The target is an integral membrane protein from the Rhizobium/Agrobacterium group.

Target sequence: MLKILLALSMGAFCVSPVYAAEIHPPALSCLAAAAPARCEKLKKDFTAAYALAHKGDHGAQVTVAFCLSTGCRGAVIIDKVAACSWHIVIANSGAATVIDGSNLKDTCRPMTEEQKAAARALSHDLVRKIYNRPVAVADQM

Starting nanobody, numbered sequentially along the chain: QVQLQESGGGLVQAGGSLRLSCAVSGIIVEDATMYWYRQAPGKQRELVAIINPFDRIAYADSAKGRFTISRDNTKNTVYLQMDNLKPEDTAVYYCNAYRLGVHYWGQGTQVTVSS

The predicted pose of the binder on its target:
């Protein structure tokens, strides 16, 4: 007989980043992909880019943001809230370019106010983790 | 081993056109951010154009409306179409690929625009 406490314990400890109560990078099976070897390569590339993005690499942060919005040819589960949050991270990195500002607007502006609030909250956690400082640059979604 | 090889440079009169090519081996251009840079004598190298893996394109102000970056994934090649060339476009043009924290450079191709 499984106790209700075990079920509540598992459910009550689902404290995770908004990105996904799941392991990141997202795990997709490439066995069903049209080109499984290509899919596996792109998953590995995203995993590497995600690590570099957390070390402040601008090119990697751009890659992560666009993979999360486009799915990276099916290798990455789309998460547009997380994609928007990474564009906000780029805007707060000190390395943002004019094209990065356009990318932020294109990704974030179509979202609901609830989704924008979630993206801002995620970006605050990421900027603090990556740069050891609070978000300072107001976004103009 | 990653190699980038530019071609298509040369001498052209002002108002003319050139198409530069960057043939790439060792990486897939579709998965890289590809750049064109140029460096005129006595000047710093400057960005001319970008195409990223998501087909987002940007140009330097000096190139807008005259230059077009494009990619042919089947040939693993990136192009720079340069129209309405001016003497101030005279420079060595470099192809660059960025992937996973690493930049790879070609050796450059000379473009000379005479008046």
């Amino acid at each position: 007989m499984l106790k209700i406490l075990l079920a509540l314990s598992m459910g009550a400890f689902c404290v995770s980043p908004v990105y996904a109560a799941e392991i990141h990078p997202p795990a997709l099976s490439c066995l069903a992909a049209a080109a499984p070897a290509r899919c596996e390569k792109l998953k590995k590339d995203f995993t590497a880019a995600y690590a570099l993005a957390h070390k402040g690499d601008h090119g990697a942060q751009v890659t992560v943001a666009f993979c999360l919005s486009t799915g990276c040819r099916g290798a990455v589960i789309i998460d547009k809230v997380a994609a928007c949050s990474w564009h906000i991270v780029i805007a707060n990195s000190g390395a943002a370019t004019v094209i990065d500002g356009s990318n932020l607007k294109d990704t974030c502006r179509p979202m609901t106010e609830e989704q924008k609030a979630a993206a801002r909250a995620l970006s605050h956690d990421l900027v603090r983790k990556i740069y050891n400082r609070p978000v300072a640059v107001a976004d103009q979604m | 081993q990653v190699q980038l090889q530019e071609s298509g440079g040369g001498l052209v009169q002002a108002g003319g056109s050139l198409r530069l090519s960057c043939a790439v081996s060792g990486i897939i251009v579709e998965d890289a951010t590809m750049y064109w840079y140029r460096q005129a004598p006595g000047k710093q190298r400057e960005l001319v154009a970008i195409i990223n893996p998501f087909d987002r394109i940007a140009y330097a102000d000096s190139a807008k409306g005259r230059f077009t970056i494009s990619r042919d994934n089947t040939k693993n090649t990136v192009y720079l179409q340069m129209d309405n060339l001016k003497p101030e476009d005279t420079a060595v043009y470099y192809c660059n690929a960025y992937r996973l924290g690493v930049h790879y450079w070609g050796q450059g191709t000379q473009v000379t625009v005479s008046s």

None of these binders was made or tested; all structures and binding effects are predictions.

## Trial 1: I57V and A58G

Incorporating I57V and A58G in the binder's CDR2 was predicted to boost affinity. Position 57 had no steady contact with either side chain. A58 had rested against target I99, which glycine only grazed. Binder Y98 gained packing with target D57, while binder E30 and L100 lost theirs with target R73 and A49, respectively. These contacts did not clearly explain the gain. Both edits were kept.

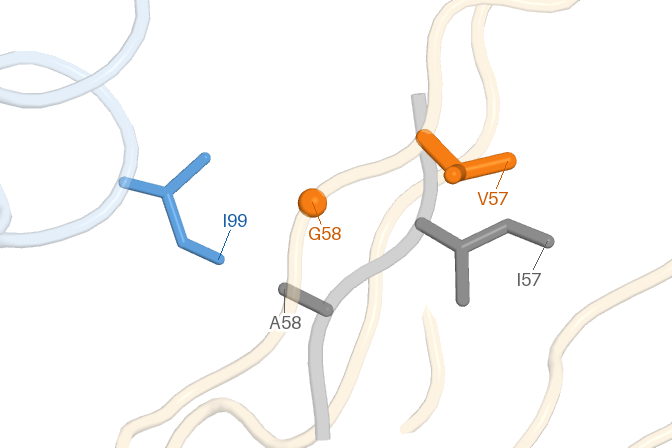
A58G and I57V near target I99, with old side chains in gray, new ones in orange and target residues in blue. Only one of the repeated predictions is pictured each time, with dashes for its possible hydrogen bonds; the discussion ignores those that don't recur across predictions.

## Trial 2: G58A

The modelled outcome of G58A was a less stable complex. The restored methyl group met target I99 again and binder F54 picked up target T70, but binder Y98 lost its packing with target D57. In this background glycine beat alanine despite touching the target less, so G58 stayed.

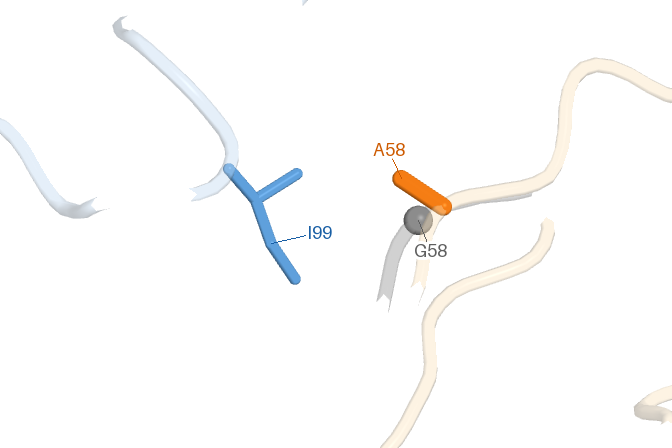
G58A beside target I99.

## Trial 3: I50V and G58M

For the binder carrying I50V and G58M in CDR2, predicted association was disfavored relative to the incumbent. Shortening I50 gave up most of its contact with target I99, while the long methionine reached target I99 and N103. The new packing may not have repaid the loss, though neither edit was tried alone. Both were dropped.

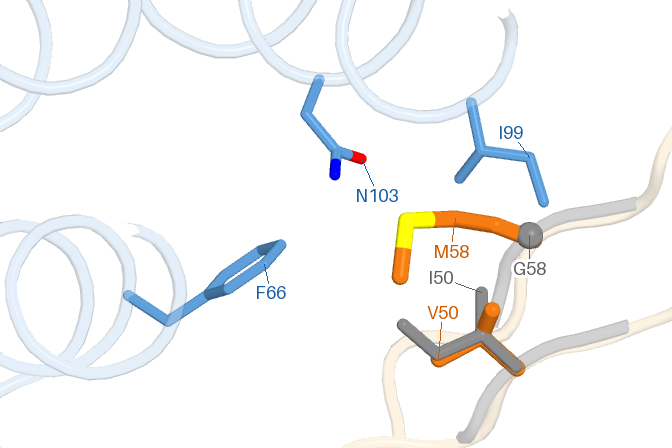
G58M and I50V with target F66, I99 and N103.

## Trial 4: F54N and R99K

With F54N in CDR2 and R99K in CDR3, computed binding appeared essentially unaffected. The F54 ring had lain against target F66, C67 and C72, whereas asparagine kept only F66. Lysine lost R99's salt bridge to target D45 and stayed near the like charge of target K41.

Elsewhere, binder D31 traded its salt bridge with target K41 for one with R73 and gained packing against target L42. Such rearrangements may have offset the losses. The incumbent stayed.

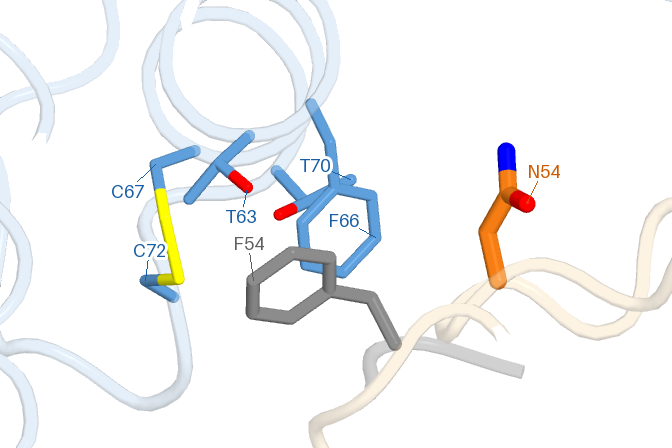
F54N with target T63, F66, C67, T70 and C72.

## Trial 5: G58T and L100V

Owing to G58T in CDR2 and L100V in CDR3, the complex was predicted to weaken greatly. In the incumbent, G58 skimmed target I99 and L100 leaned on target D45. The variant could not be placed reliably on the target, leaving no contacts to explain the result or assign blame. Neither edit was kept.

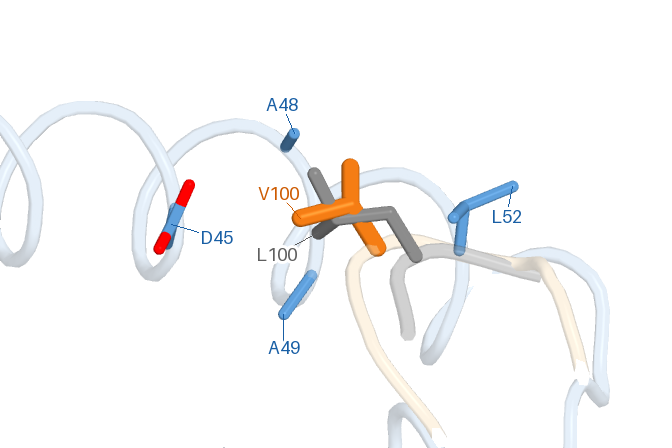
L100V with target D45, A48, A49 and L52.

## Trial 6: I28T and G58D

With I28T in CDR1 and G58D in CDR2, predicted binding went up. Position 28 made no lasting contact before or after. Aspartate settled against target I99, a nonpolar neighbor offering packing but no charge pairing. Binder F54 also gained target L42.

Against that, target R73 lost its salt bridge to binder E30 and its hydrogen bond to the backbone of binder P53, and binder L100 eased off target D45. The added packing may have outweighed these losses, but neither edit could be credited alone. Both were carried forward.

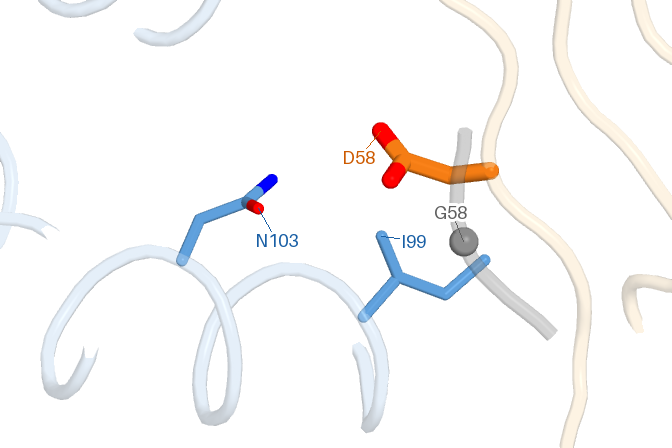
G58D with target I99 and N103.

## Trial 7: R56W

Incorporating R56W in CDR2 was predicted to raise affinity. Arginine had packed against target F66; tryptophan covered both F66 and target N103, and binder framework residue L47 gained contact with target T97. The broad, rigid indole probably suited an aromatic ring and a neutral amide better than a flexible, charged side chain did. W56 joined the incumbent.

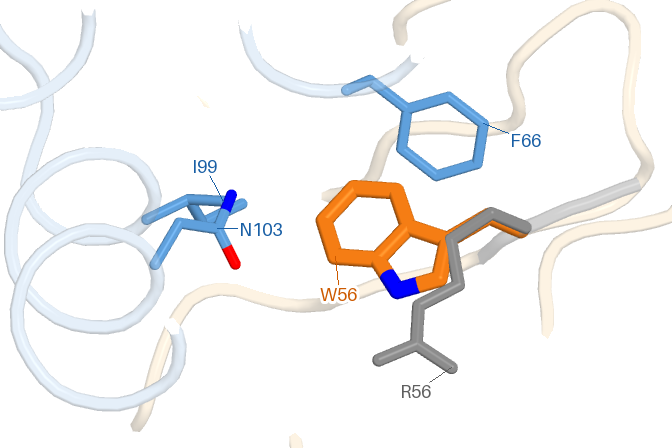
R56W with target F66, I99 and N103.

## Trial 8: H103N

The computed outcome of H103N in the binder's CDR3 was a complex of about the same stability. Neither histidine nor asparagine engaged the target consistently, which probably explained the indifference. The binder kept H103.

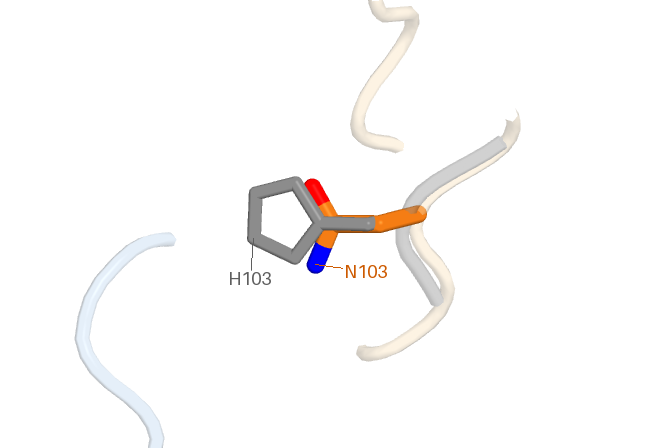
H103N on the binder, with no target residue close enough to be drawn.

## Trial 9: D58A and Y59F

For the binder carrying D58A and Y59F in CDR2, modelled association was favored over the incumbent. Alanine packed against target I99 as aspartate had, and either ring at 59 only brushed it. Binder L47 lost target T97.

The contacts offered no clear explanation, although removing a charge and a hydroxyl beside an isoleucine could have lowered the cost of shedding water. Both edits were kept. Unlike trial 2, this compared alanine with aspartate, in a different background and alongside a second edit.

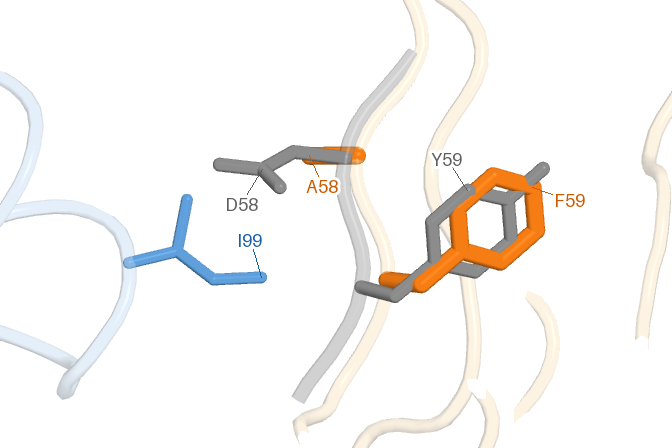
D58A and Y59F near target I99.

## Trial 10: W56Y and L100V

In the presence of W56Y in CDR2 and L100V in CDR3, predicted binding appeared diminished. Tyrosine held on to target F66 but replaced the packing against target N103 with a hydrogen bond. L100 had lightly touched target D45, A48, A49 and L52, while valine grazed only L52. Either smaller side chain could have cost useful coverage, and both were rejected.

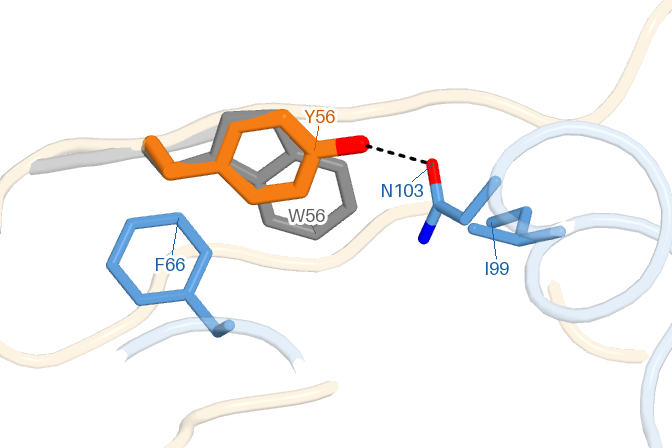
W56Y with target F66, I99 and N103.

## Trial 11: A58S and R99Y

Owing to A58S in CDR2 and R99Y in CDR3, the modelled complex weakened sharply. Serine still met target I99. Tyrosine hydrogen-bonded to target K41 and D45 and lay against D45, but arginine's salt bridge was gone. Binder W56 also lost target N103, and target R73 regained its links to binder E30 and P53 while coming near the like charge of binder R71.

The missing bridge may have contributed, but trial 4 had lost it without a net penalty, so it was unlikely to be the whole story. The incumbent stood.

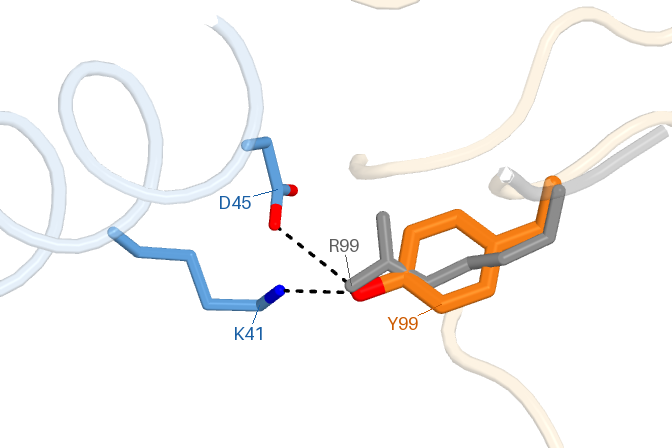
R99Y with target K41 and D45.

## Trial 12: A58P

With A58P, computed binding went down steeply. Position 58 lost its hold on target I99 and the binder shifted. Despite some new contacts, binder F54 came off target F66, binder W56 came off target N103, and binder D55 lost its salt bridge to target R73. Proline restricts the backbone and lacks an amide hydrogen, so it may have distorted CDR2. A58 was retained.

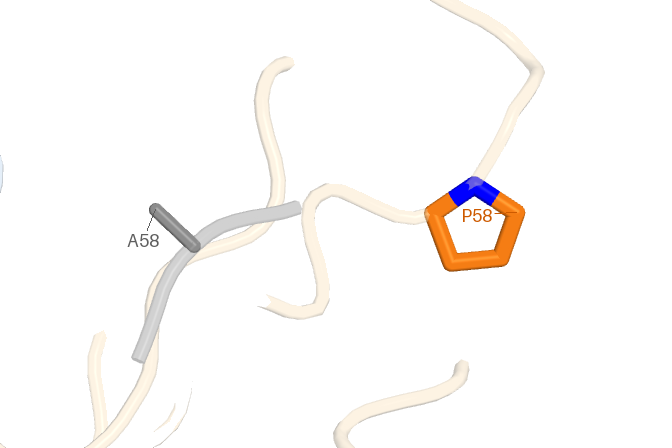
A58P, with the old binder laid onto the new pose and no target residue close enough to be drawn.

## Trial 13: I50L and R99H

Incorporating I50L in CDR2 and R99H in CDR3 was predicted to reduce affinity greatly. Leucine preserved the contact with target I99. Histidine, shorter than arginine and mostly neutral, lost the bridge to target D45 and found no steady partner. That pointed toward position 99, though the altered branching at 50 could also have mattered. Both edits were discarded.

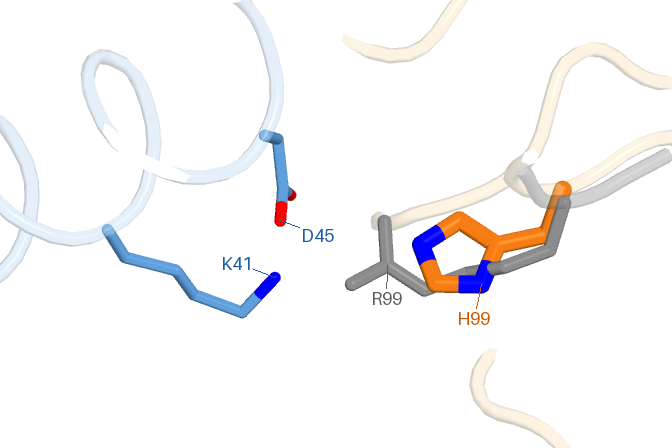
R99H with target K41 and D45.

## Trial 14: P53D and L100M

The predicted outcome of P53D in CDR2 and L100M in CDR3 was a destabilized complex. Proline had skimmed target R38 and R73; aspartate only grazed R38, forming no salt bridge. Methionine sat more closely against target D45 and A48 than leucine had. The contacts did not readily explain the decline, though losing proline's rigidity may have loosened the loop. Neither edit was adopted.

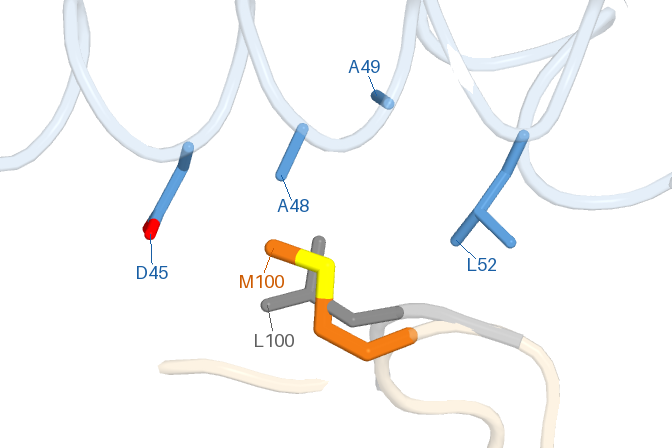
L100M with target D45, A48, A49 and L52.

## Trial 15: F54Q and G101L

For the binder carrying F54Q in CDR2 and G101L in CDR3, predicted association was strongly disfavored relative to the incumbent. F54 had nestled among target L42, F66, C67, C72 and R73, while G101 brushed target L52 and D57. No trustworthy pose emerged for the variant. Losing the ring may have hurt, but F54N had been tolerated in trial 4, so crowding or backbone strain at 101 was also plausible. The incumbent remained.

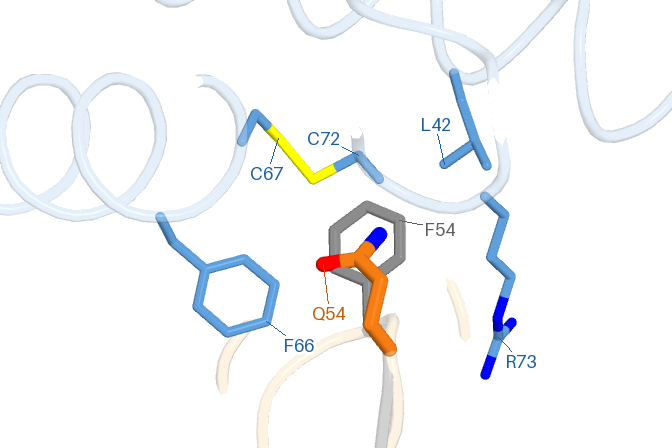
F54Q, with the variant laid onto the earlier design's pose beside target L42, F66, C67, C72 and R73.

## The overall best design

The best design came from trial 9 and was predicted to bind far better than the start, with a confidently modelled interface. It carried I28T, R56W, I57V and Y59F, with position 58 back at alanine.

Final sequence: QVQLQESGGGLVQAGGSLRLSCAVSGITVEDATMYWYRQAPGKQRELVAIINPFDWVAFADSAKGRFTISRDNTKNTVYLQMDNLKPEDTAVYYCNAYRLGVHYWGQGTQVTVSS

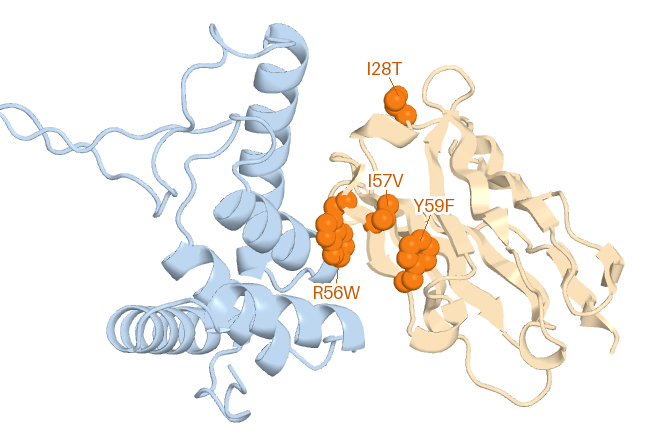
The whole final complex, with the target in pale blue, the binder in pale orange and side chains that differ from the start as orange spheres.

## What this target wants

The predictions favored a largely nonpolar CDR2 face over target F66 and I99. The clearest gain was tryptophan at binder position 56, spanning target F66 and N103. Binder F54 covered the adjoining patch, though its ring was never shown to be essential. Binder L47, I50 and A58 gathered around target I99. The preference at 58 depended on context, with glycine, aspartate and alanine each appearing in an improved design.

Around that face, the favored design matched charges: binder D31 with target R38 and K41, binder D55 with target R73, and binder R99 with target D45. Binder Y98 hydrogen-bonded to target D57 and the backbone of target A60. Of these binder positions only 99 was varied, and only the variant that kept a positive charge there held level.

The predictions argued most directly against proline at binder position 58. They also disfavored variants with tyrosine or histidine at 99, or with replacements of I50, P53, L100 or G101, although each of those edits came with a second one.